Designing a minibinder against phosphinothricin N-acetyltransferase

How does a small protein grip a surface that mixes negative charge with exposed hydrophobic groups? This site on phosphinothricin N-acetyltransferase presents acidic side chains and a phenylalanine on loops, and a valine on a helix. A binder has to cover nonpolar surface while compensating polar groups for the water they lose.

The target sequence is: MIRNVTAADADAIASIYNHYIVNSTCTFEEETVSAQQMAERIETLINSKMPWLVFEHQGQVIGYCYAKQWNARSAYRFTAESSVYLSPECPIKGVGSRLYEQLFSRLRDDGIKNVMSVITLPNDQSTRFHHKMGMEQVGHFKQIGFKFDRWLDVGYWQKIL

The starting minibinder, 91 residues long, is: SSGYDRIYQMIENSGKLSPREKKAAAEMIRSVKALGISAEDALVVYKFLEAGDAERAAAYMAGRLGAGSMVYKRFRYQLRRYVDKIRRLRQ

Predicted starting complex, target first:
Amino acid sequence: MIRNVTAADADAIASIYNHYIVNSTCTFEEETVSAQQMAERIETLINSKMPWLVFEHQGQVIGYCYAKQWNARSAYRFTAESSVYLSPECPIKGVGSRLYEQLFSRLRDDGIKNVMSVITLPNDQSTRFHHKMGMEQVGHFKQIGFKFDRWLDVGYWQKIL
Amino acid sequence: SSGYDRIYQMIENSGKLSPREKKAAAEMIRSVKALGISAEDALVVYKFLEAGDAERAAAYMAGRLGAGSMVYKRFRYQLRRYVDKIRRLRQ
Repeated sequence: MIRNVTAADADAIASIYNHYIVNSTCTFEEETVSAQQMAERIETLINSKMPWLVFEHQGQVIGYCYAKQWNARSAYRFTAESSVYLSPECPIKGVGSRLYEQLFSRLRDDGIKNVMSVITLPNDQSTRFHHKMGMEQVGHFKQIGFKFDRWLDVGYWQKIL
Repeated sequence: SSGYDRIYQMIENSGKLSPREKKAAAEMIRSVKALGISAEDALVVYKFLEAGDAERAAAYMAGRLGAGSMVYKRFRYQLRRYVDKIRRLRQ
């Protein structure tokens, strides 16, 4: 079941995100976040009127997605950046696709015209996923991030809604 | 888990760590949890960190995880960041 986030989800979301902070390059954050810090991020995004969705399965949050404004400059007001994270123990296929389908529908209804996703490269699974969602790779920045004592590339993916 | 909750409580109640060091220790323990390390092993790690003995924390986890394992390499990276943060807080 996909639903809007609540403050009560903060611990579950932080747990998912911290897995990726510590175990992957999918995020360039390097310090884990507490449940309270995540609740603050959730509140900030809701107050900005941007969507944050969770996938709940058998009482557990197994994935989430959200969008935020691409850039604070007002000319970007119709462009959002989307993010999606799945529990590493997610037992169901297609959760990311279902999350993004609802997210993009909400963004379209809200007047967003352009969605960007930022993914660390290489990542064949994420690349295939974004292509499946109708996105197109529009940029490749070499050695723009540094994590785990190595330089990392970032790909930029775009969907025009 | 309740095991990790007890460790966070021990951090909060530590008589050996300053408030900023408690924050760093809690962050480190969240990293240990995110690696899938058991609460029992995390407790041993925390006790060494509270005593300022990061080398024994590393040696203990090398034995538990295997020194060549990816999980241990990730643990070492997070431990180094913790040690660097504690060093800066005490300057």

All structures and changes in binding here come from computational prediction, with nothing measured in a laboratory. Each step makes one mutation in the parent sequence, meaning the best binder design so far.

Problem: What follows from changing serine 2 to alanine in the binder's first helix?

Solution: The variant is expected to be a far stronger binder and becomes the parent sequence. Neither residue keeps a steady contact with the target. Elsewhere, however, binder Ser31 gains a hydrogen bond to target Thr32, and binder Tyr77 gains packing against target Glu30 and a hydrogen bond to the backbone of target Phe148. Alanine favors helices, so it may act indirectly by steadying the fold.

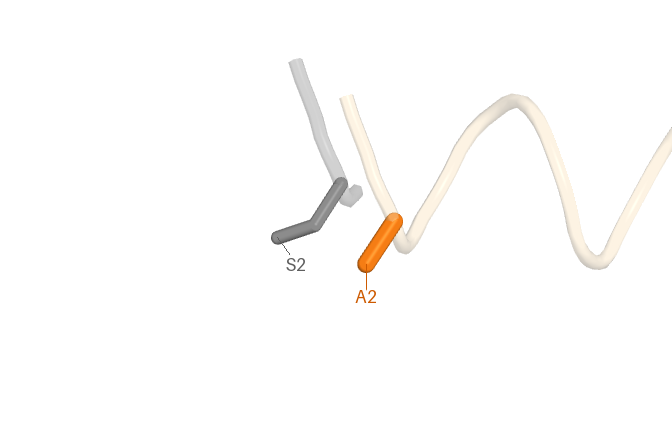
Serine 2 to alanine, with the old side chain gray and the new one orange; target residues, blue in these close-ups, are too distant to appear here. In every panel, a dashed line is a polar contact in that particular model; the description keeps to bonds found in a majority of the models.

Problem: How does the design respond to changing arginine 81 to asparagine in helix 5?

Solution: It is far less likely to bind, by the model, so the parent sequence stands. Arg81 lies against target Glu30 and forms salt bridges with Glu30 and Glu31. With asparagine, the binder cannot be placed reliably. A short, neutral amide probably lacks the reach and charge that this acidic loop favors.

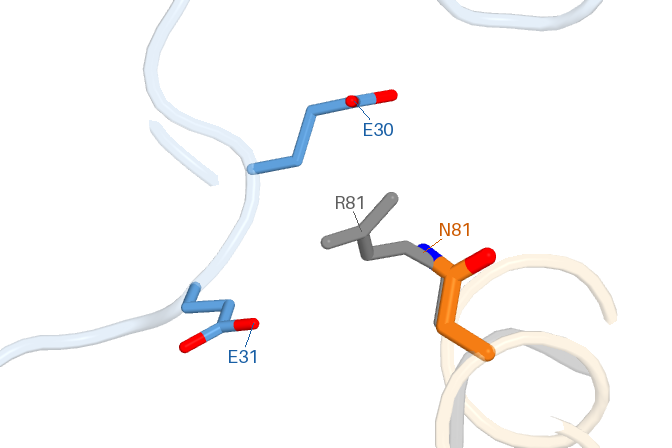
Arginine 81 to asparagine, overlaid on the parent's pose beside target Glu30 and Glu31.

Problem: What about serine 31 to arginine in helix 2?

Solution: A much weaker binder is expected, and serine stays. Its hydroxyl bonds to target Thr32, whereas the arginine variant has no dependable bound arrangement. Positive charge might seem suited to the nearby glutamates, but so long a side chain may not fit.

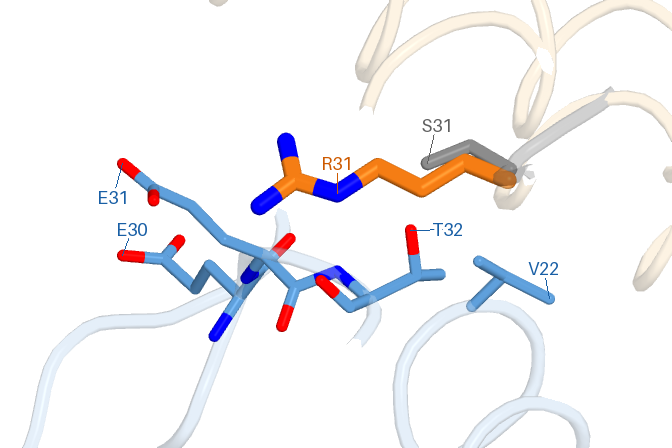
Serine 31 to arginine, overlaid on the parent's pose with target Val22, Glu30, Glu31 and Thr32.

Problem: Does changing serine 1 to methionine, at the tip of the chain, matter?

Solution: By the model, binding becomes far less likely, and the mutation is dropped. Ser1 has no lasting target contact, yet the variant's placement becomes uncertain. The contacts do not explain this result.

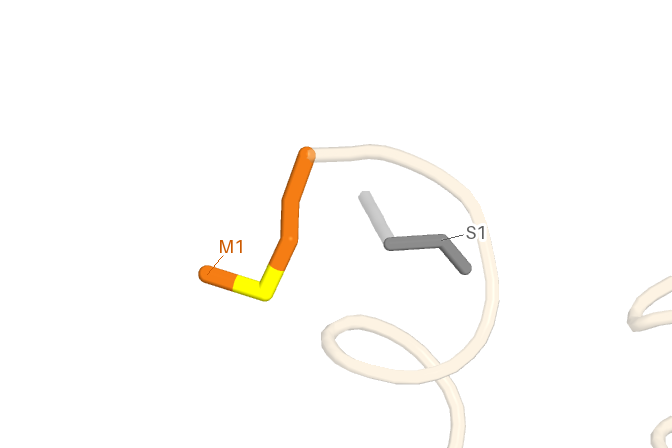
Serine 1 to methionine, overlaid on the parent's pose, with no target residue near enough to draw.

Problem: What happens on changing glycine 36 to asparagine, in the loop after helix 2?

Solution: This design is expected to be a stronger binder, and Asn36 joins Ala2 in the parent sequence. Neither glycine nor asparagine steadily touches the target. Asparagine can adopt many of glycine's turn conformations with less flexibility, so it may stabilize the loop.

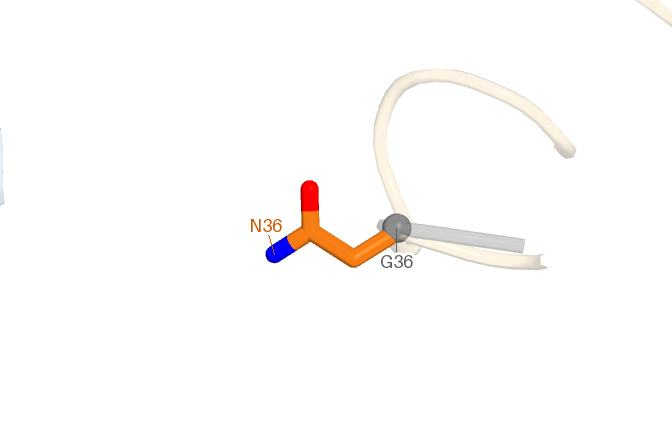
Glycine 36 to asparagine, with no target residue near enough to draw.

Problem: How does arginine 74 to tryptophan fare in helix 5?

Solution: The model makes it far less likely to bind, and it is set aside. Arg74 rests against target Phe148, but the tryptophan variant yields no trustworthy complex. Although aromatic rings often pair well, the rigid indole may fit poorly where flexible arginine can adapt.

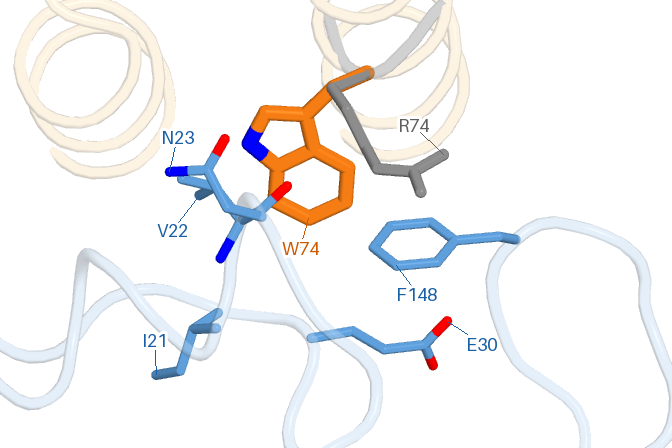
Arginine 74 to tryptophan, overlaid on the parent's pose near target Val22, Glu30 and Phe148.

Problem: And arginine 74 to methionine?

Solution: This too is expected to be a far weaker binder, so arginine remains. No reliable placement emerges to show whether methionine takes over the packing on target Phe148. Since methionine is slender and flexible, bulk alone seems an insufficient explanation. Both replacements remove a positive charge, which may be attracted to the aromatic ring or the acidic site overall.

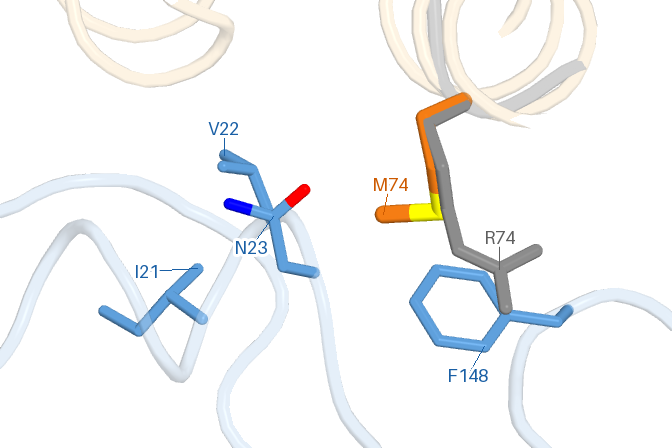
Arginine 74 to methionine, overlaid on the parent's pose near target Ile21, Val22, Asn23 and Phe148.

Problem: What comes of changing lysine 85 to histidine, farther along helix 5?

Solution: Binding is much less likely, by the model, and lysine is retained. Lys85 forms a salt bridge with target Glu31, while the histidine variant has no well-defined docking. Histidine is shorter and mostly uncharged at neutral pH, so it probably cannot sustain that pairing.

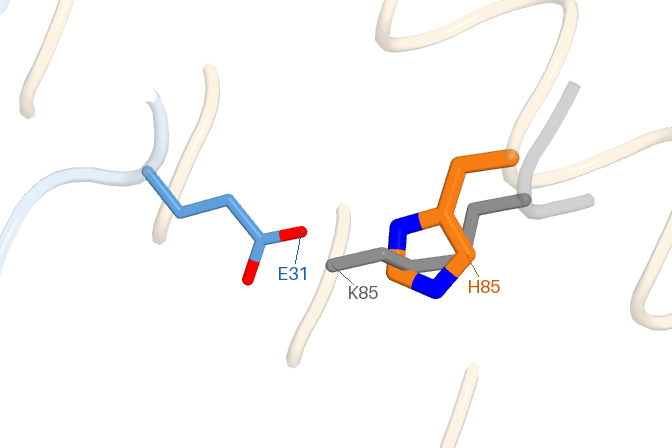
Lysine 85 to histidine, beside target Glu31.

Problem: What is the effect of arginine 81 to tyrosine?

Solution: The prediction is a far weaker binder, leaving the parent sequence unchanged. In this parent, Arg81 packs against target Glu30 and forms a salt bridge with it. Tyrosine touches both target glutamates and hydrogen bonds to Glu31, while binder Ala34 gains a backbone hydrogen bond to target Asn23. These additions apparently cannot replace the positive charge, which asparagine also lacks.

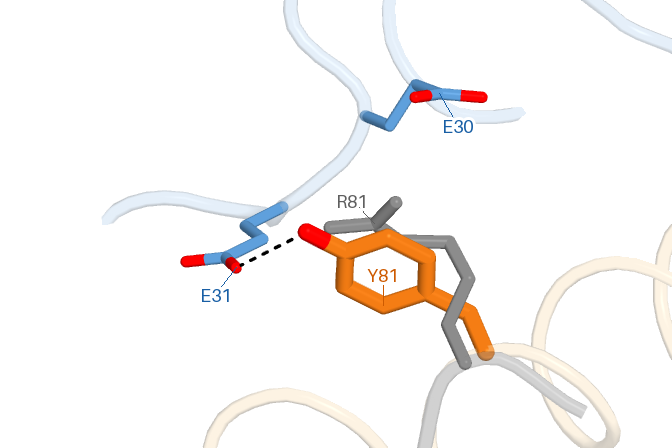
Arginine 81 to tyrosine, with target Glu30 and Glu31.

Problem: Where does leucine 35 to isoleucine, in helix 2, take the design?

Solution: It is expected to be a weaker binder and is not kept. Both side chains contact target Val22, and the variant adds the backbone hydrogen bond from binder Ala34 to target Asn23, so the contacts reveal no loss. Isoleucine branches next to the backbone, which may suit this helix less well.

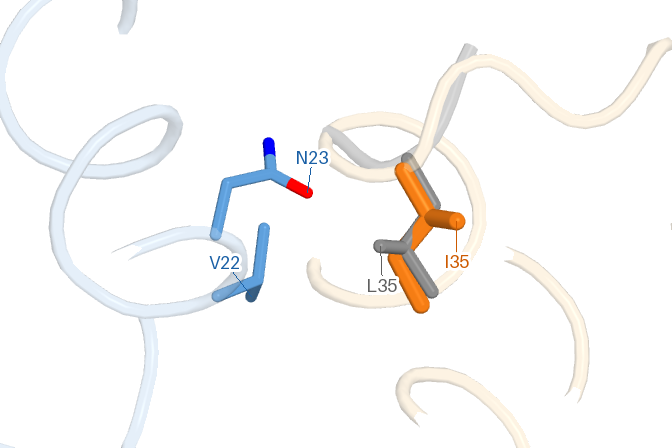
Leucine 35 to isoleucine, with target Val22 and Asn23.

Problem: What does tyrosine 77 to phenylalanine do in helix 5?

Solution: The variant is far less likely to bind, by the model, so tyrosine stays. Tyr77 nestles against target Glu30, Lys147 and Phe148, hydrogen bonding to Glu30 and the Phe148 backbone. With phenylalanine, the predicted complex is unreliable. Only the hydroxyl is removed, which suggests that its hydrogen bonds anchor the binder between these target loops.

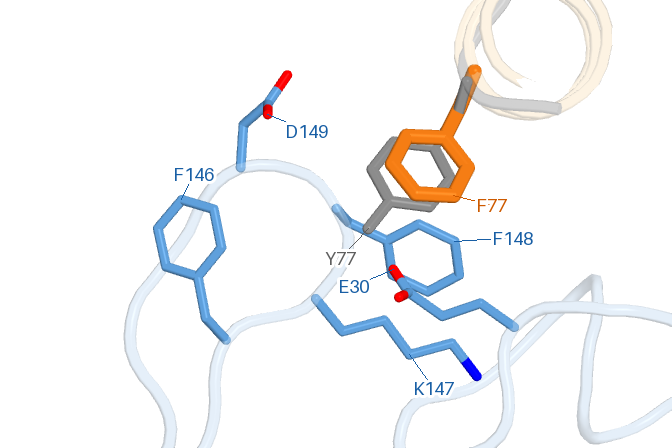
Tyrosine 77 to phenylalanine, among target Glu30, Lys147, Phe148 and Asp149.

Problem: How does glutamate 27 to threonine fare in helix 2?

Solution: A stronger binder is expected, and Thr27 enters the parent sequence. Binder Glu27 holds a negative charge close to target Glu31. Threonine instead packs against that glutamate and preserves the backbone hydrogen bond to target Thr32. Relief of charge repulsion is the likely benefit.

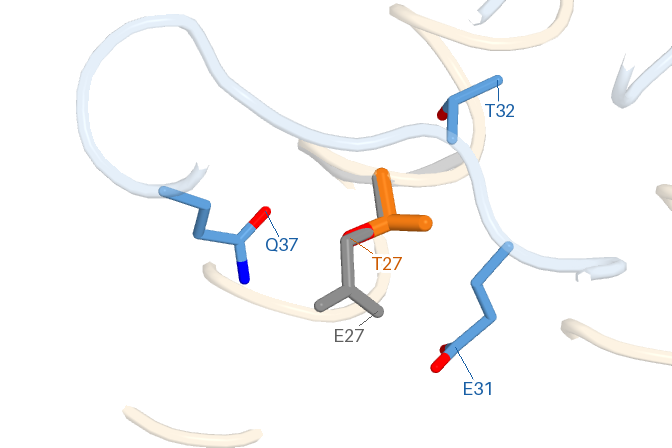
Glutamate 27 to threonine, with target Glu31, Thr32 and Gln37.

Problem: What does arginine 74 to methionine do in this new parent sequence?

Solution: By the model it is less likely to bind, and arginine is again retained. This time methionine does lie against target Phe148, as arginine does, but binder Gln78 loses its hydrogen bond to the backbone of target Glu30. The penalty is smaller than before, suggesting that a mutation's cost depends on the surrounding sequence.

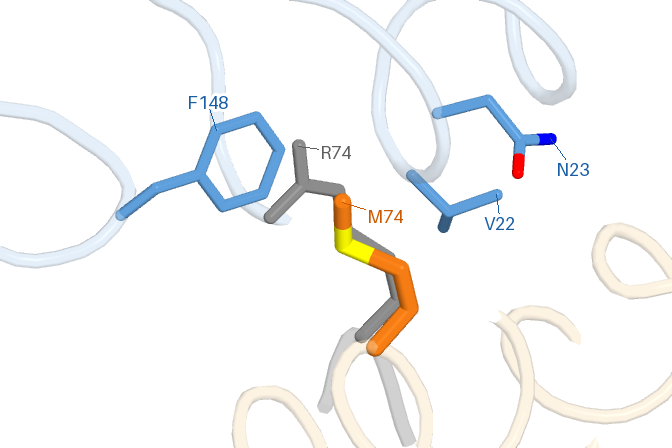
Arginine 74 to methionine, with target Val22, Asn23 and Phe148.

Problem: What about leucine 35 to methionine?

Solution: Predicted binding is about the same, so leucine stays. Both residues cover target Val22. Taken with isoleucine, this suggests a preference for a hydrophobic side chain that does not branch next to the backbone.

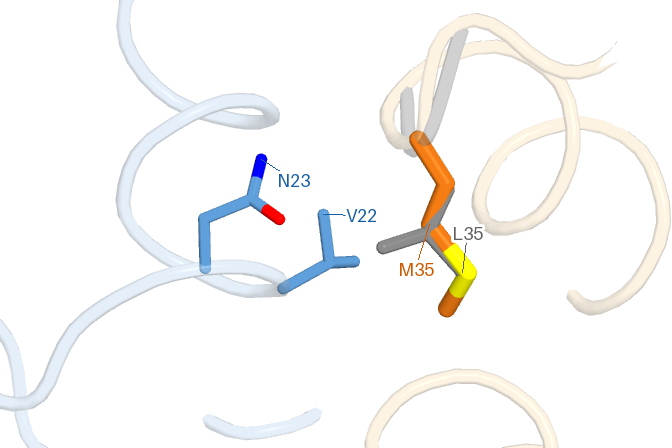
Leucine 35 to methionine, with target Val22 and Asn23.

Problem: What follows from serine 31 to alanine?

Solution: The design is about as likely to bind, by the model, and the parent sequence stands. Alanine gives up the hydrogen bond to target Thr32 and only grazes that residue and target Val22. The bond therefore seems dispensable, supporting the idea that arginine's difficulty here is its size.

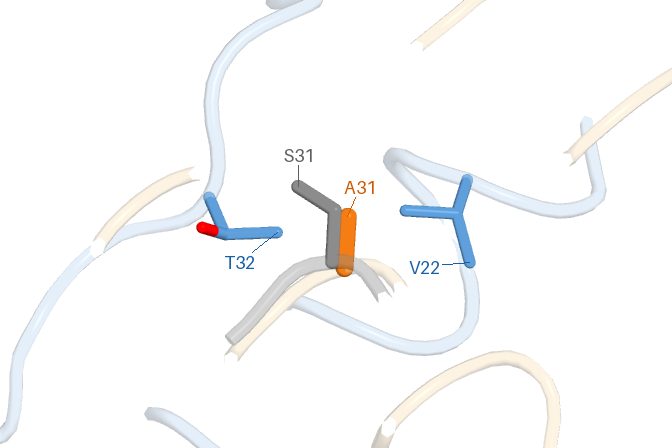
Serine 31 to alanine, with target Val22 and Thr32.

The best design combines serine 2 to alanine, glutamate 27 to threonine and glycine 36 to asparagine. Its interface is predicted with confidence, and it is expected to be a far stronger binder than the start.

Its sequence is: SAGYDRIYQMIENSGKLSPREKKAAATMIRSVKALNISAEDALVVYKFLEAGDAERAAAYMAGRLGAGSMVYKRFRYQLRRYVDKIRRLRQ

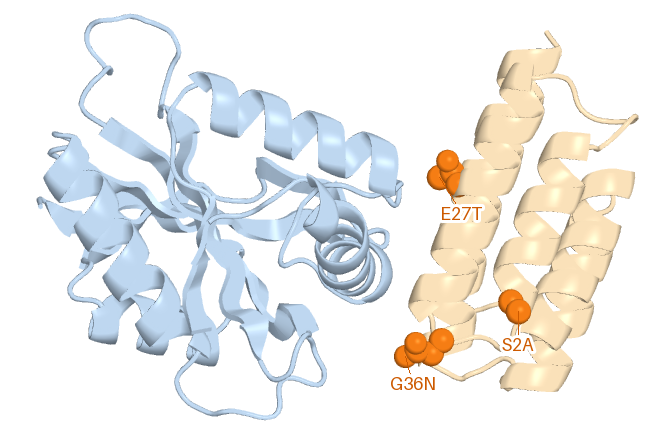
The whole final complex, with the target pale blue, the binder pale orange and the side chains that differ from the start as orange spheres.

What, then, does this target want? Along binder helix 5, the predictions favor long, positive side chains facing the acidic loop, with Arg81 meeting target Glu30 and Lys85 meeting target Glu31. They also favor binder Tyr77, with its hydroxyl, and Arg74 against target Phe148. Binder Arg80 pairs with target Asp149, though no step tests it.

Along helix 2, the predictions favor neutral threonine at 27, a small residue at 31, and leucine or methionine at 35 against target Val22. Away from the interface, they favor binder Ala2 and Asn36 and disfavor methionine at 1. At the interface, they argue against negative charge beside target Glu31, bulk at binder position 31, and trading a salt bridge for neutral contacts.